# Designing a minibinder against a CoA-binding domain

The site on this CoA-binding domain-containing protein mixes acidic and basic side chains with aromatic rings, prolines and exposed loop backbone. A binder must cover the nonpolar patches while compensating the polar groups for the water it displaces.

Target sequence: MSQPTVAIIGASADRQKYGNKSVRAHLKQGYKVFPVHPTETNIEGLTAYTSLAGIPDVHLNRISVYVPPHIGMGLLEEIQAKGADELWFNPGSESPELLQRASDLGLNIIQACSIVDIGESPSAHPD

Starting binder, 85 residues: NLALKKVEEKAQALIEYFRENPNKKEQVRGFATFLAFAIHQGVSLEQLERIFQKILRAVDDEKLKEKLRVAFKDNIEQYQNGPDY

Here is the predicted structure of the unmutated complex.
Amino acid sequence: MSQPTVAIIGASADRQKYGNKSVRAHLKQGYKVFPVHPTETNIEGLTAYTSLAGIPDVHLNRISVYVPPHIGMGLLEEIQAKGADELWFNPGSESPELLQRASDLGLNIIQACSIVDIGESPSAHPD
Amino acid sequence: NLALKKVEEKAQALIEYFRENPNKKEQVRGFATFLAFAIHQGVSLEQLERIFQKILRAVDDEKLKEKLRVAFKDNIEQYQNGPDY
């Protein structure tokens, strides 16, 4: 009955970016999607948030990361404070140091494409 | 070549994992994790493609093979495009 929730860190208004394709793919699969971007207020017709703390849901099913490892490193405490069942590092967003730190914080890390995981494909979501 | 040997050993472990875990969603996740490992070890794309073909030959399930081909293409393209904010 409950709708699954996802925050997409590094969501983008640029439809060529995987952070945008991820918004569209998760919407198609029935997720309640919270795009997260430092300055955008609307992505794909959805309210976009500048931080996880601004998202009204207390706990999320999924947080999916598309930012560079250096940026993601700076977000780990915020990610931990928000809480999610799964923390996805999509291809290119991970580094050994980042993954170790996230693991030390007790986060449930998945290193894979979160779009593919929900039965979608990035190529099925055109620019 | 030490990096390549580590990646080849991990690929063999993945093949055994596929045999023990017939859930295709879990198998595709395991494959993506393997690709991340291989990329971070620094093997060339040419080396990784050869290892991928060895993995495909060890898989009997044609549906799994197709899912792995899609996952390979998708993951490599994402690594090549890189993240952006």
């Amino acid at each position: 009955m409950s709708q699954p929730t996802v925050a997409i860190i590094g969501a983008s208004a640029d439809r060529q970016k995987y952070g945008n394709k991820s918004v569209r793919a998760h919407l198609k699969q029935g997720y309640k999607v919270f795009p997260v971007h430092p300055t955008e207020t609307n992505i794909e017709g959805l309210t976009a948030y500048t931080s996880l703390a601004g998202i009204p849901d207390v706990h999320l099913n999924r947080i999916s990361v598309y930012v560079p490892p250096h940026i993601g490193m700076g977000l780990l405490e915020e990610i931990q404070a928000k809480g999610a069942d799964e923390l996805w590092f999509n291809p290119g967003s991970e580094s050994p140091e980042l993954l170790q730190r996230a693991s030390d914080l007790g986060l449930n890390i998945i290193q894979a494409c979160s779009i593919v995981d929900i039965g979608e494909s990035p190529s099925a979501h055109p620019d | 070549n030490l990096a390549l040997k580590k990646v080849e050993e991990k690929a063999q472990a993945l093949i055994e994992y596929f045999r023990e875990n017939p859930n295709k969603k879990e198998q595709v996740r395991g494959f993506a994790t393997f690709l991340a490992f291989a990329i971070h070890q620094g093997v060339s794309l040419e080396q990784l493609e050869r290892i991928f073909q060895k993995i495909l030959r060890a898989v009997d399930d044609e549906k799994l093979k197709e899912k792995l081909r899609v996952a390979f293409k998708d993951n490599i393209e994402q690594y090549q495009n890189g993240p952006d904010y």

Every structure and binding effect described here is computed, not measured.

Initially, the binder's helix 2 lies against target W88, E94, Q111, A112 and D117. Helix 4 meets target Y18, P91, E94 and P122, and the tail reaches loops around target K17 and V67. Residues belong to the binder unless marked as the target's.

## 1. K25H/A36S

K25H/A36S, both in helix 2, is predicted to be advantageous. A36 only grazes target E94 and Q111, whereas serine's small hydroxyl hydrogen-bonds to both. Nearby, H40 gains a hydrogen bond to the backbone of target E94. H25 replaces a salt bridge to target D117 with a hydrogen bond. Serine offers a plausible explanation, but its effect is not isolated. This mutant becomes the working design.

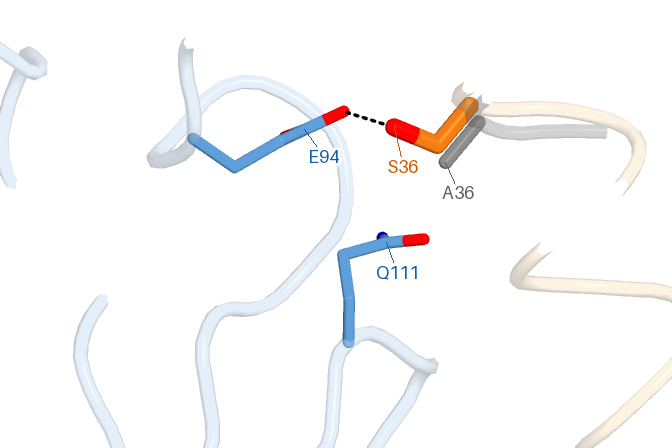
A36S beside target E94 and Q111, with the old side chain gray, the new one orange and target residues blue. Each close-up shows one of several predicted models, with close polar atoms joined by dashes; the description keeps to bonds found in a majority of the models.

## 2. A32G/N81Q

The predicted effect of A32G/N81Q is positive. In helix 4, the longer Q81 keeps the contact with target Y18 and reaches the backbone of target Q16 with a hydrogen bond. In helix 2, G32 gives up packing against target A112, while neighboring T33 gains a backbone-to-backbone hydrogen bond with target Q111. Extra reach, a closer approach or both may help. Both changes are kept.

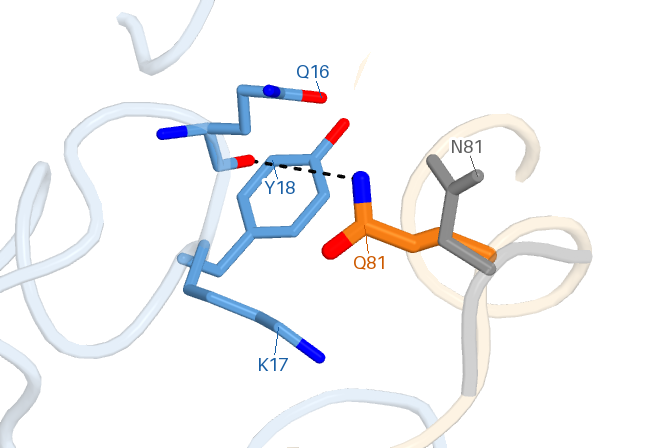
N81Q with target Q16, K17 and Y18.

## 3. E77A

E77A is predicted to be tolerated, with no clear gain or loss. Glutamate and alanine alike only brush target Y18 from this helix 4 position, suggesting that the acid contributes little. The working design keeps E77.

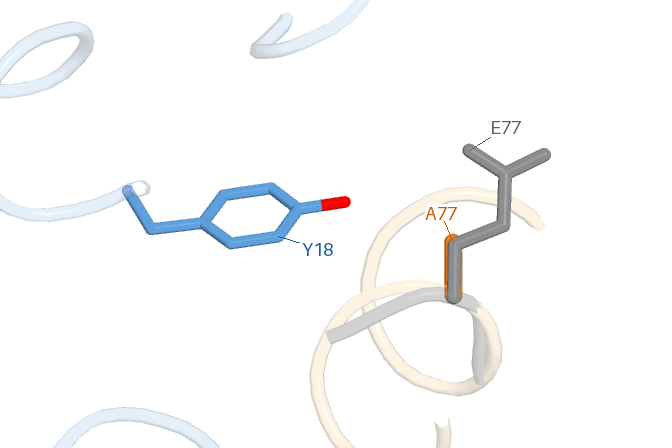
E77A near target Y18.

## 4. Q78F/D84N

Q78F/D84N is predicted to be severely damaging. In the working design, Q78 rests against target Y18, P91 and C113, while D84 in the tail hydrogen-bonds to the backbone of target G19 and Y66. The mutant cannot be placed reliably on the target, so its contacts are unknown. A rigid ring might crowd the interface, or the tail might need its charge. Neither change is kept.

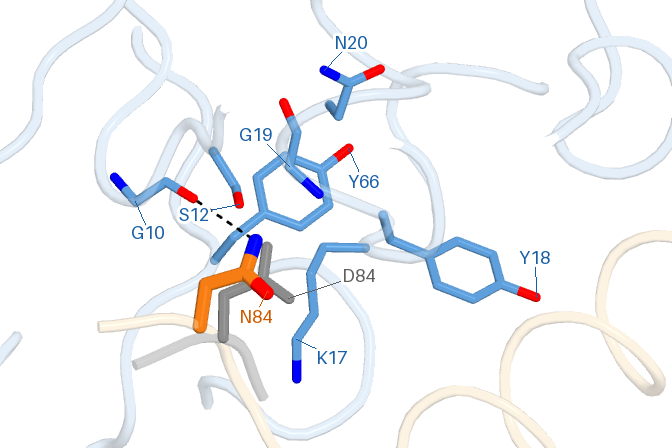
D84N among target K17, Y18, G19, N20 and Y66.

## 5. R29M

For R29M, in helix 2, the predicted effect is strongly negative. R29 lies against target W88 and forms salt bridges with target E86 and D117. Methionine packs against target W88, V116 and D117 but cannot pair with an acid. Those bridges apparently outweigh any repulsion from nearby target R62, and arginine stays.

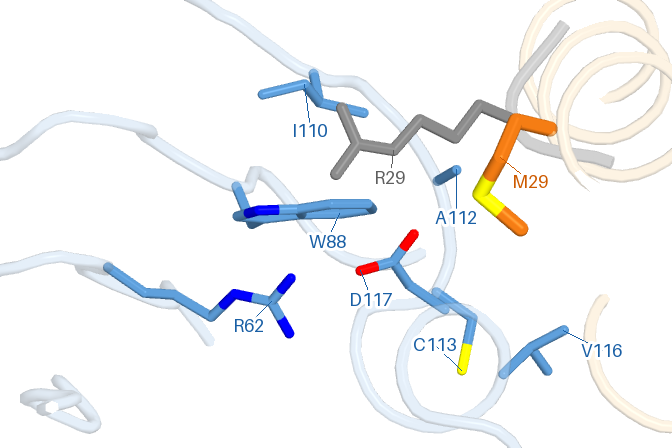
R29M with target R62, W88, V116 and D117.

## 6. R29S/E77Q

R29S/E77Q is predicted to be highly damaging and is set aside. The short serine loses the salt bridges and scarcely reaches target W88, while Q77 remains at the fringe of target Y18. Since position 77 tolerates alanine, the loss of arginine is the likelier cause.

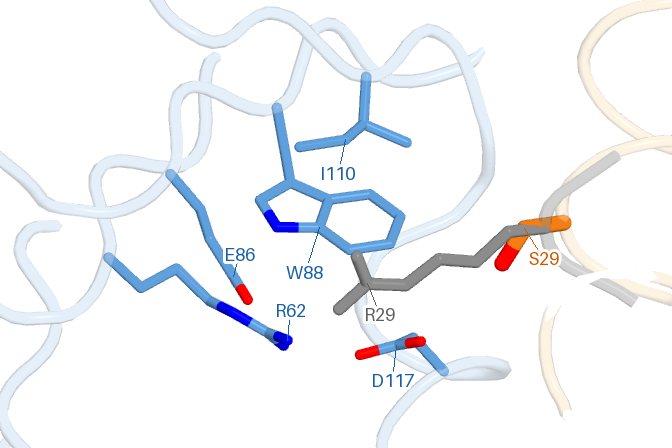
R29S with target R62, E86, W88 and D117.

## 7. Y79R

Y79R has a large positive predicted effect. Tyrosine at this helix 4 position contacts target P91 and G92 and hydrogen-bonds to target E94. Arginine still leans on the proline but forms a salt bridge with the glutamate. Pairing a charge with that acid probably drives the gain, helped perhaps by new packing of R29 against target I110 and of S36 against target E94 and Q111. R79 joins the working design.

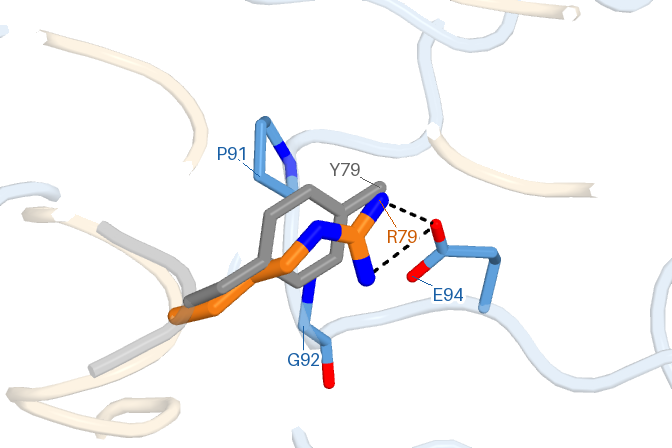
Y79R beside target P91, G92 and E94.

## 8. H25K/D74V

H25K/D74V is predicted to be advantageous. In helix 4, D74 holds a charge against nonpolar target V116 and P122. Valine is a more natural partner for that patch and also contacts target C113. The restored K25 touches target D117 without histidine's hydrogen bonds. Both changes are carried forward, although their separate contributions are unknown.

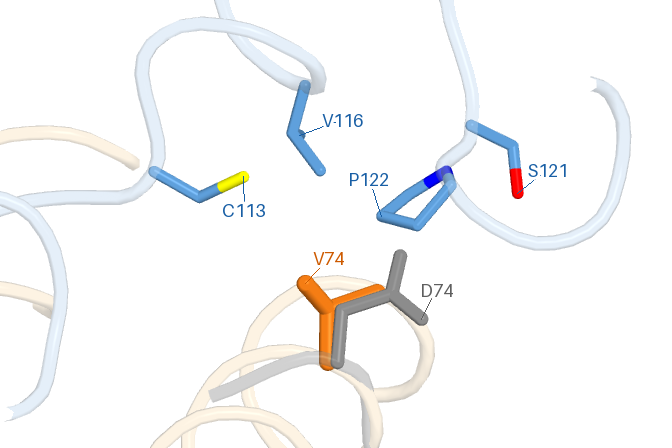
D74V with target C113, V116, S121 and P122.

## 9. Q78M/Y85Q

The predicted effect of Q78M/Y85Q is roughly neutral. Flexible M78 adds packing against target Y66 and C113. At the tail's end, however, Q85 loses the contacts that the tyrosine ring makes with target G10, P38 and V67. A gain may cancel a loss, or both may be small. The working design is unchanged.

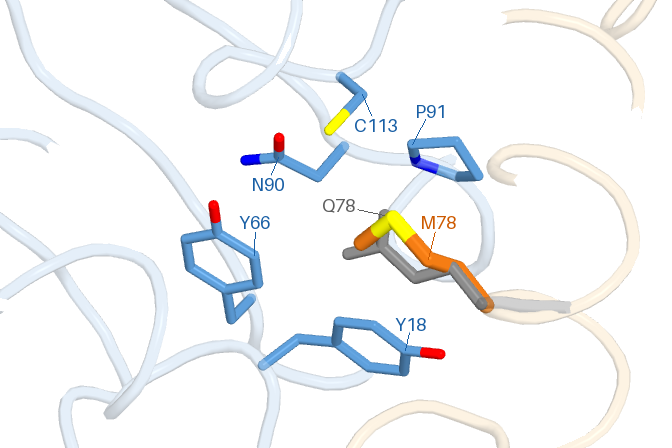
Q78M among target Y18, Y66, P91 and C113.

## 10. S36T/R79T

S36T/R79T is predicted to be very damaging. T36 keeps a hydrogen bond to target E94 but loses the one to target Q111. The short, neutral T79 forfeits the salt bridge and most contact with target P91, and H40 loses its backbone hydrogen bond. A weakened polar network around target E94 is a reasonable explanation, and the mutant is dropped.

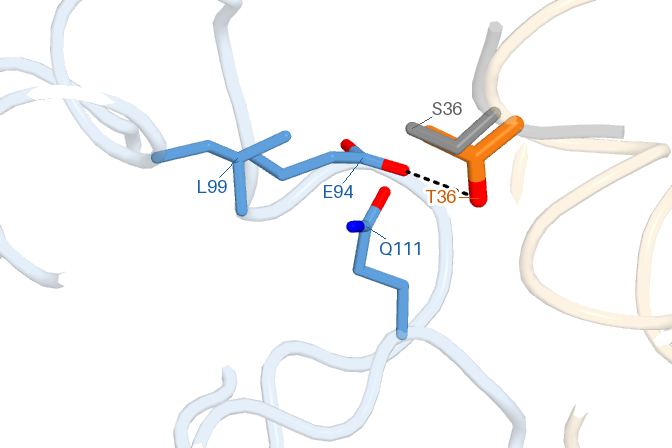
S36T near target E94, L99 and Q111.

## 11. K25F/R79F

With K25F/R79F, the predicted effect is sharply negative. F25 hardly meets target D117, and F79 covers target P91 and G92 without pairing with target E94. Each change replaces a positive charge near an acid with a nonpolar ring, so either could be responsible. Neither is adopted.

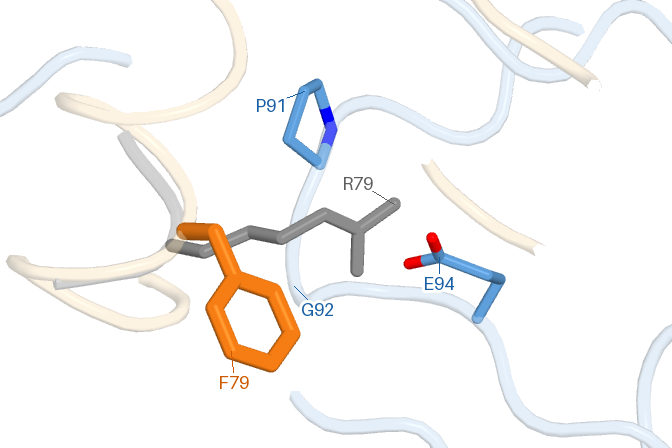
R79F beside target P91, G92 and E94.

## 12. S36K/Q78L

S36K/Q78L is predicted to be severely damaging and is discarded. S36 normally fits against target E94 and Q111, and Q78 against target Y18 and P91, but the mutant yields no dependable arrangement to compare. Lysine may be too long for serine's place despite the nearby acid, or branched leucine may fit poorly.

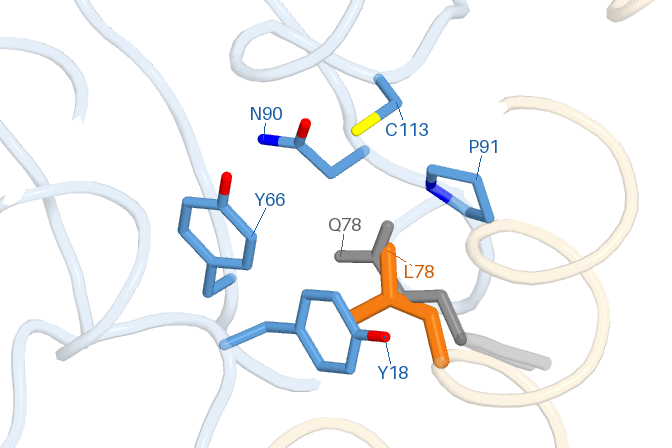
Q78L with target Y18, Y66, P91 and C113.

## 13. R29N/R79M

A large negative effect is predicted for R29N/R79M. N29 still touches target W88 and hydrogen-bonds to target D117, while M79 lies on target P91 and G92. The salt bridges of both arginines are gone, and neutral contacts seem a poor substitute. The arginines stay.

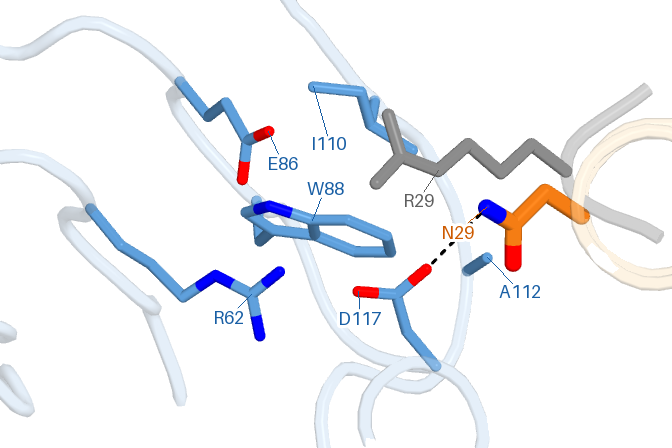
R29N with target E86, W88, A112 and D117.

## 14. R79L/Q81R

R79L/Q81R is predicted to be strongly damaging. R81 preserves glutamine's contacts with target Q16 and Y18. L79 retains packing against target P91 but loses the salt bridge, and S36 loses its hydrogen bond to target Q111. This points toward position 79 without clearing R81. Neither change is kept.

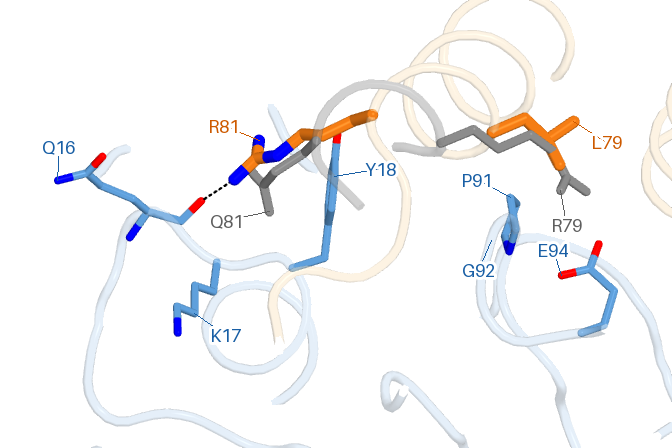
Q81R and R79L with target Q16, Y18, P91 and E94.

## 15. R29M/Q81A

The predicted effect of R29M/Q81A is negative, so the working design stands. M29 keeps packing against target W88 and I110 without the salt bridges. A81 touches target Y18 but loses the hydrogen bond to target Q16. The contacts do not explain why the penalty is milder than for R29M alone in an earlier working design.

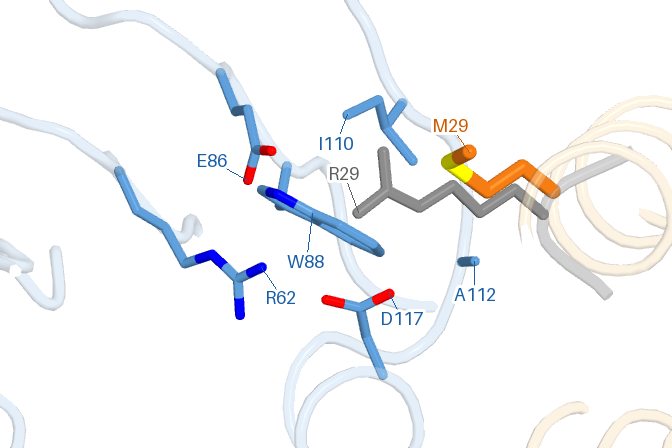
R29M with target E86, W88, I110 and D117.

## 16. G32E

G32E is predicted to be damaging. Where glycine makes little contact, glutamate packs against target A112 and hydrogen-bonds to the backbone of target C113. Further along helix 2, however, S36 loses packing against target Q111, as does H40 against target S95. The added bulk may shift the helix, or partly burying a charge may cost more than the new contacts return. Glycine stays.

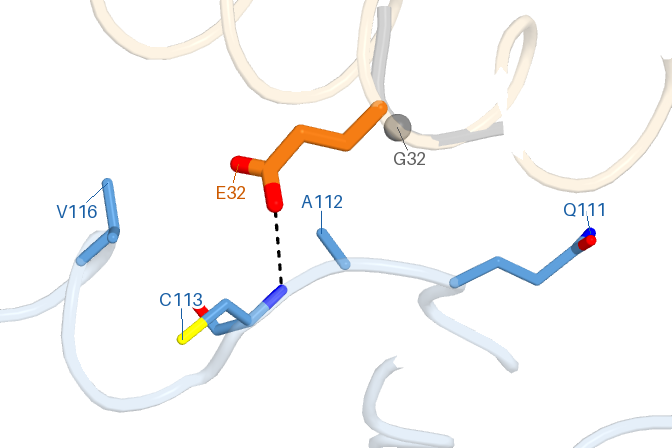
G32E near target Q111, A112, C113 and V116.

## What this target wants

The best design is mutant 8, which carries A32G/A36S/D74V/Y79R/N81Q, with position 25 back at lysine. Its predicted advantage over the start is large, and its interface is modelled with confidence.

Final sequence: NLALKKVEEKAQALIEYFRENPNKKEQVRGFGTFLSFAIHQGVSLEQLERIFQKILRAVDDEKLKEKLRVAFKVNIEQRQQGPDY

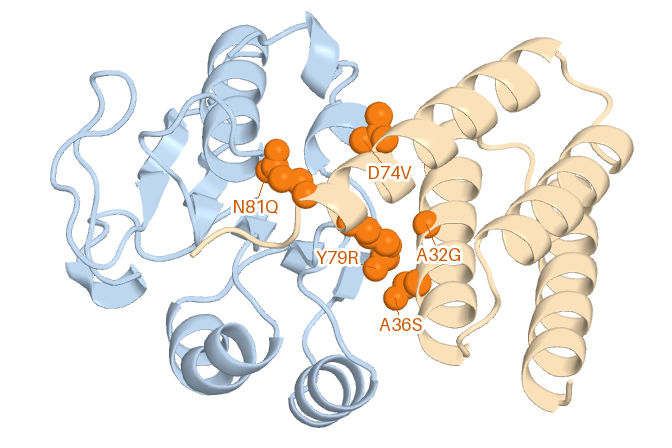
The final complex, with the target pale blue, the binder pale orange and side chains that differ from the start as orange spheres.

The predictions most clearly favor arginines that combine packing with charge pairing: R29 against target W88, E86 and D117, and R79 against target P91 and E94. Single changes support both.

Less directly, they favor a small hydroxyl at 36 beside target E94 and Q111, a nonpolar side chain at 74 against target V116 and P122, and glutamine at 81 to reach the backbone of target Q16. Position 32 fares better as glycine than as glutamate. H40, Q78 and the tail from P83 to Y85 extend the modelled interface, though their individual worth is unresolved, and position 77 tolerates alanine.

The predictions argue against neutral replacements for either arginine, even when packing survives. Paired changes also suggest caution about enlarging residue 36 or putting ringed or branched nonpolar side chains at 78. Added contact seems useful here only when the side chain's size and charge also suit its surroundings.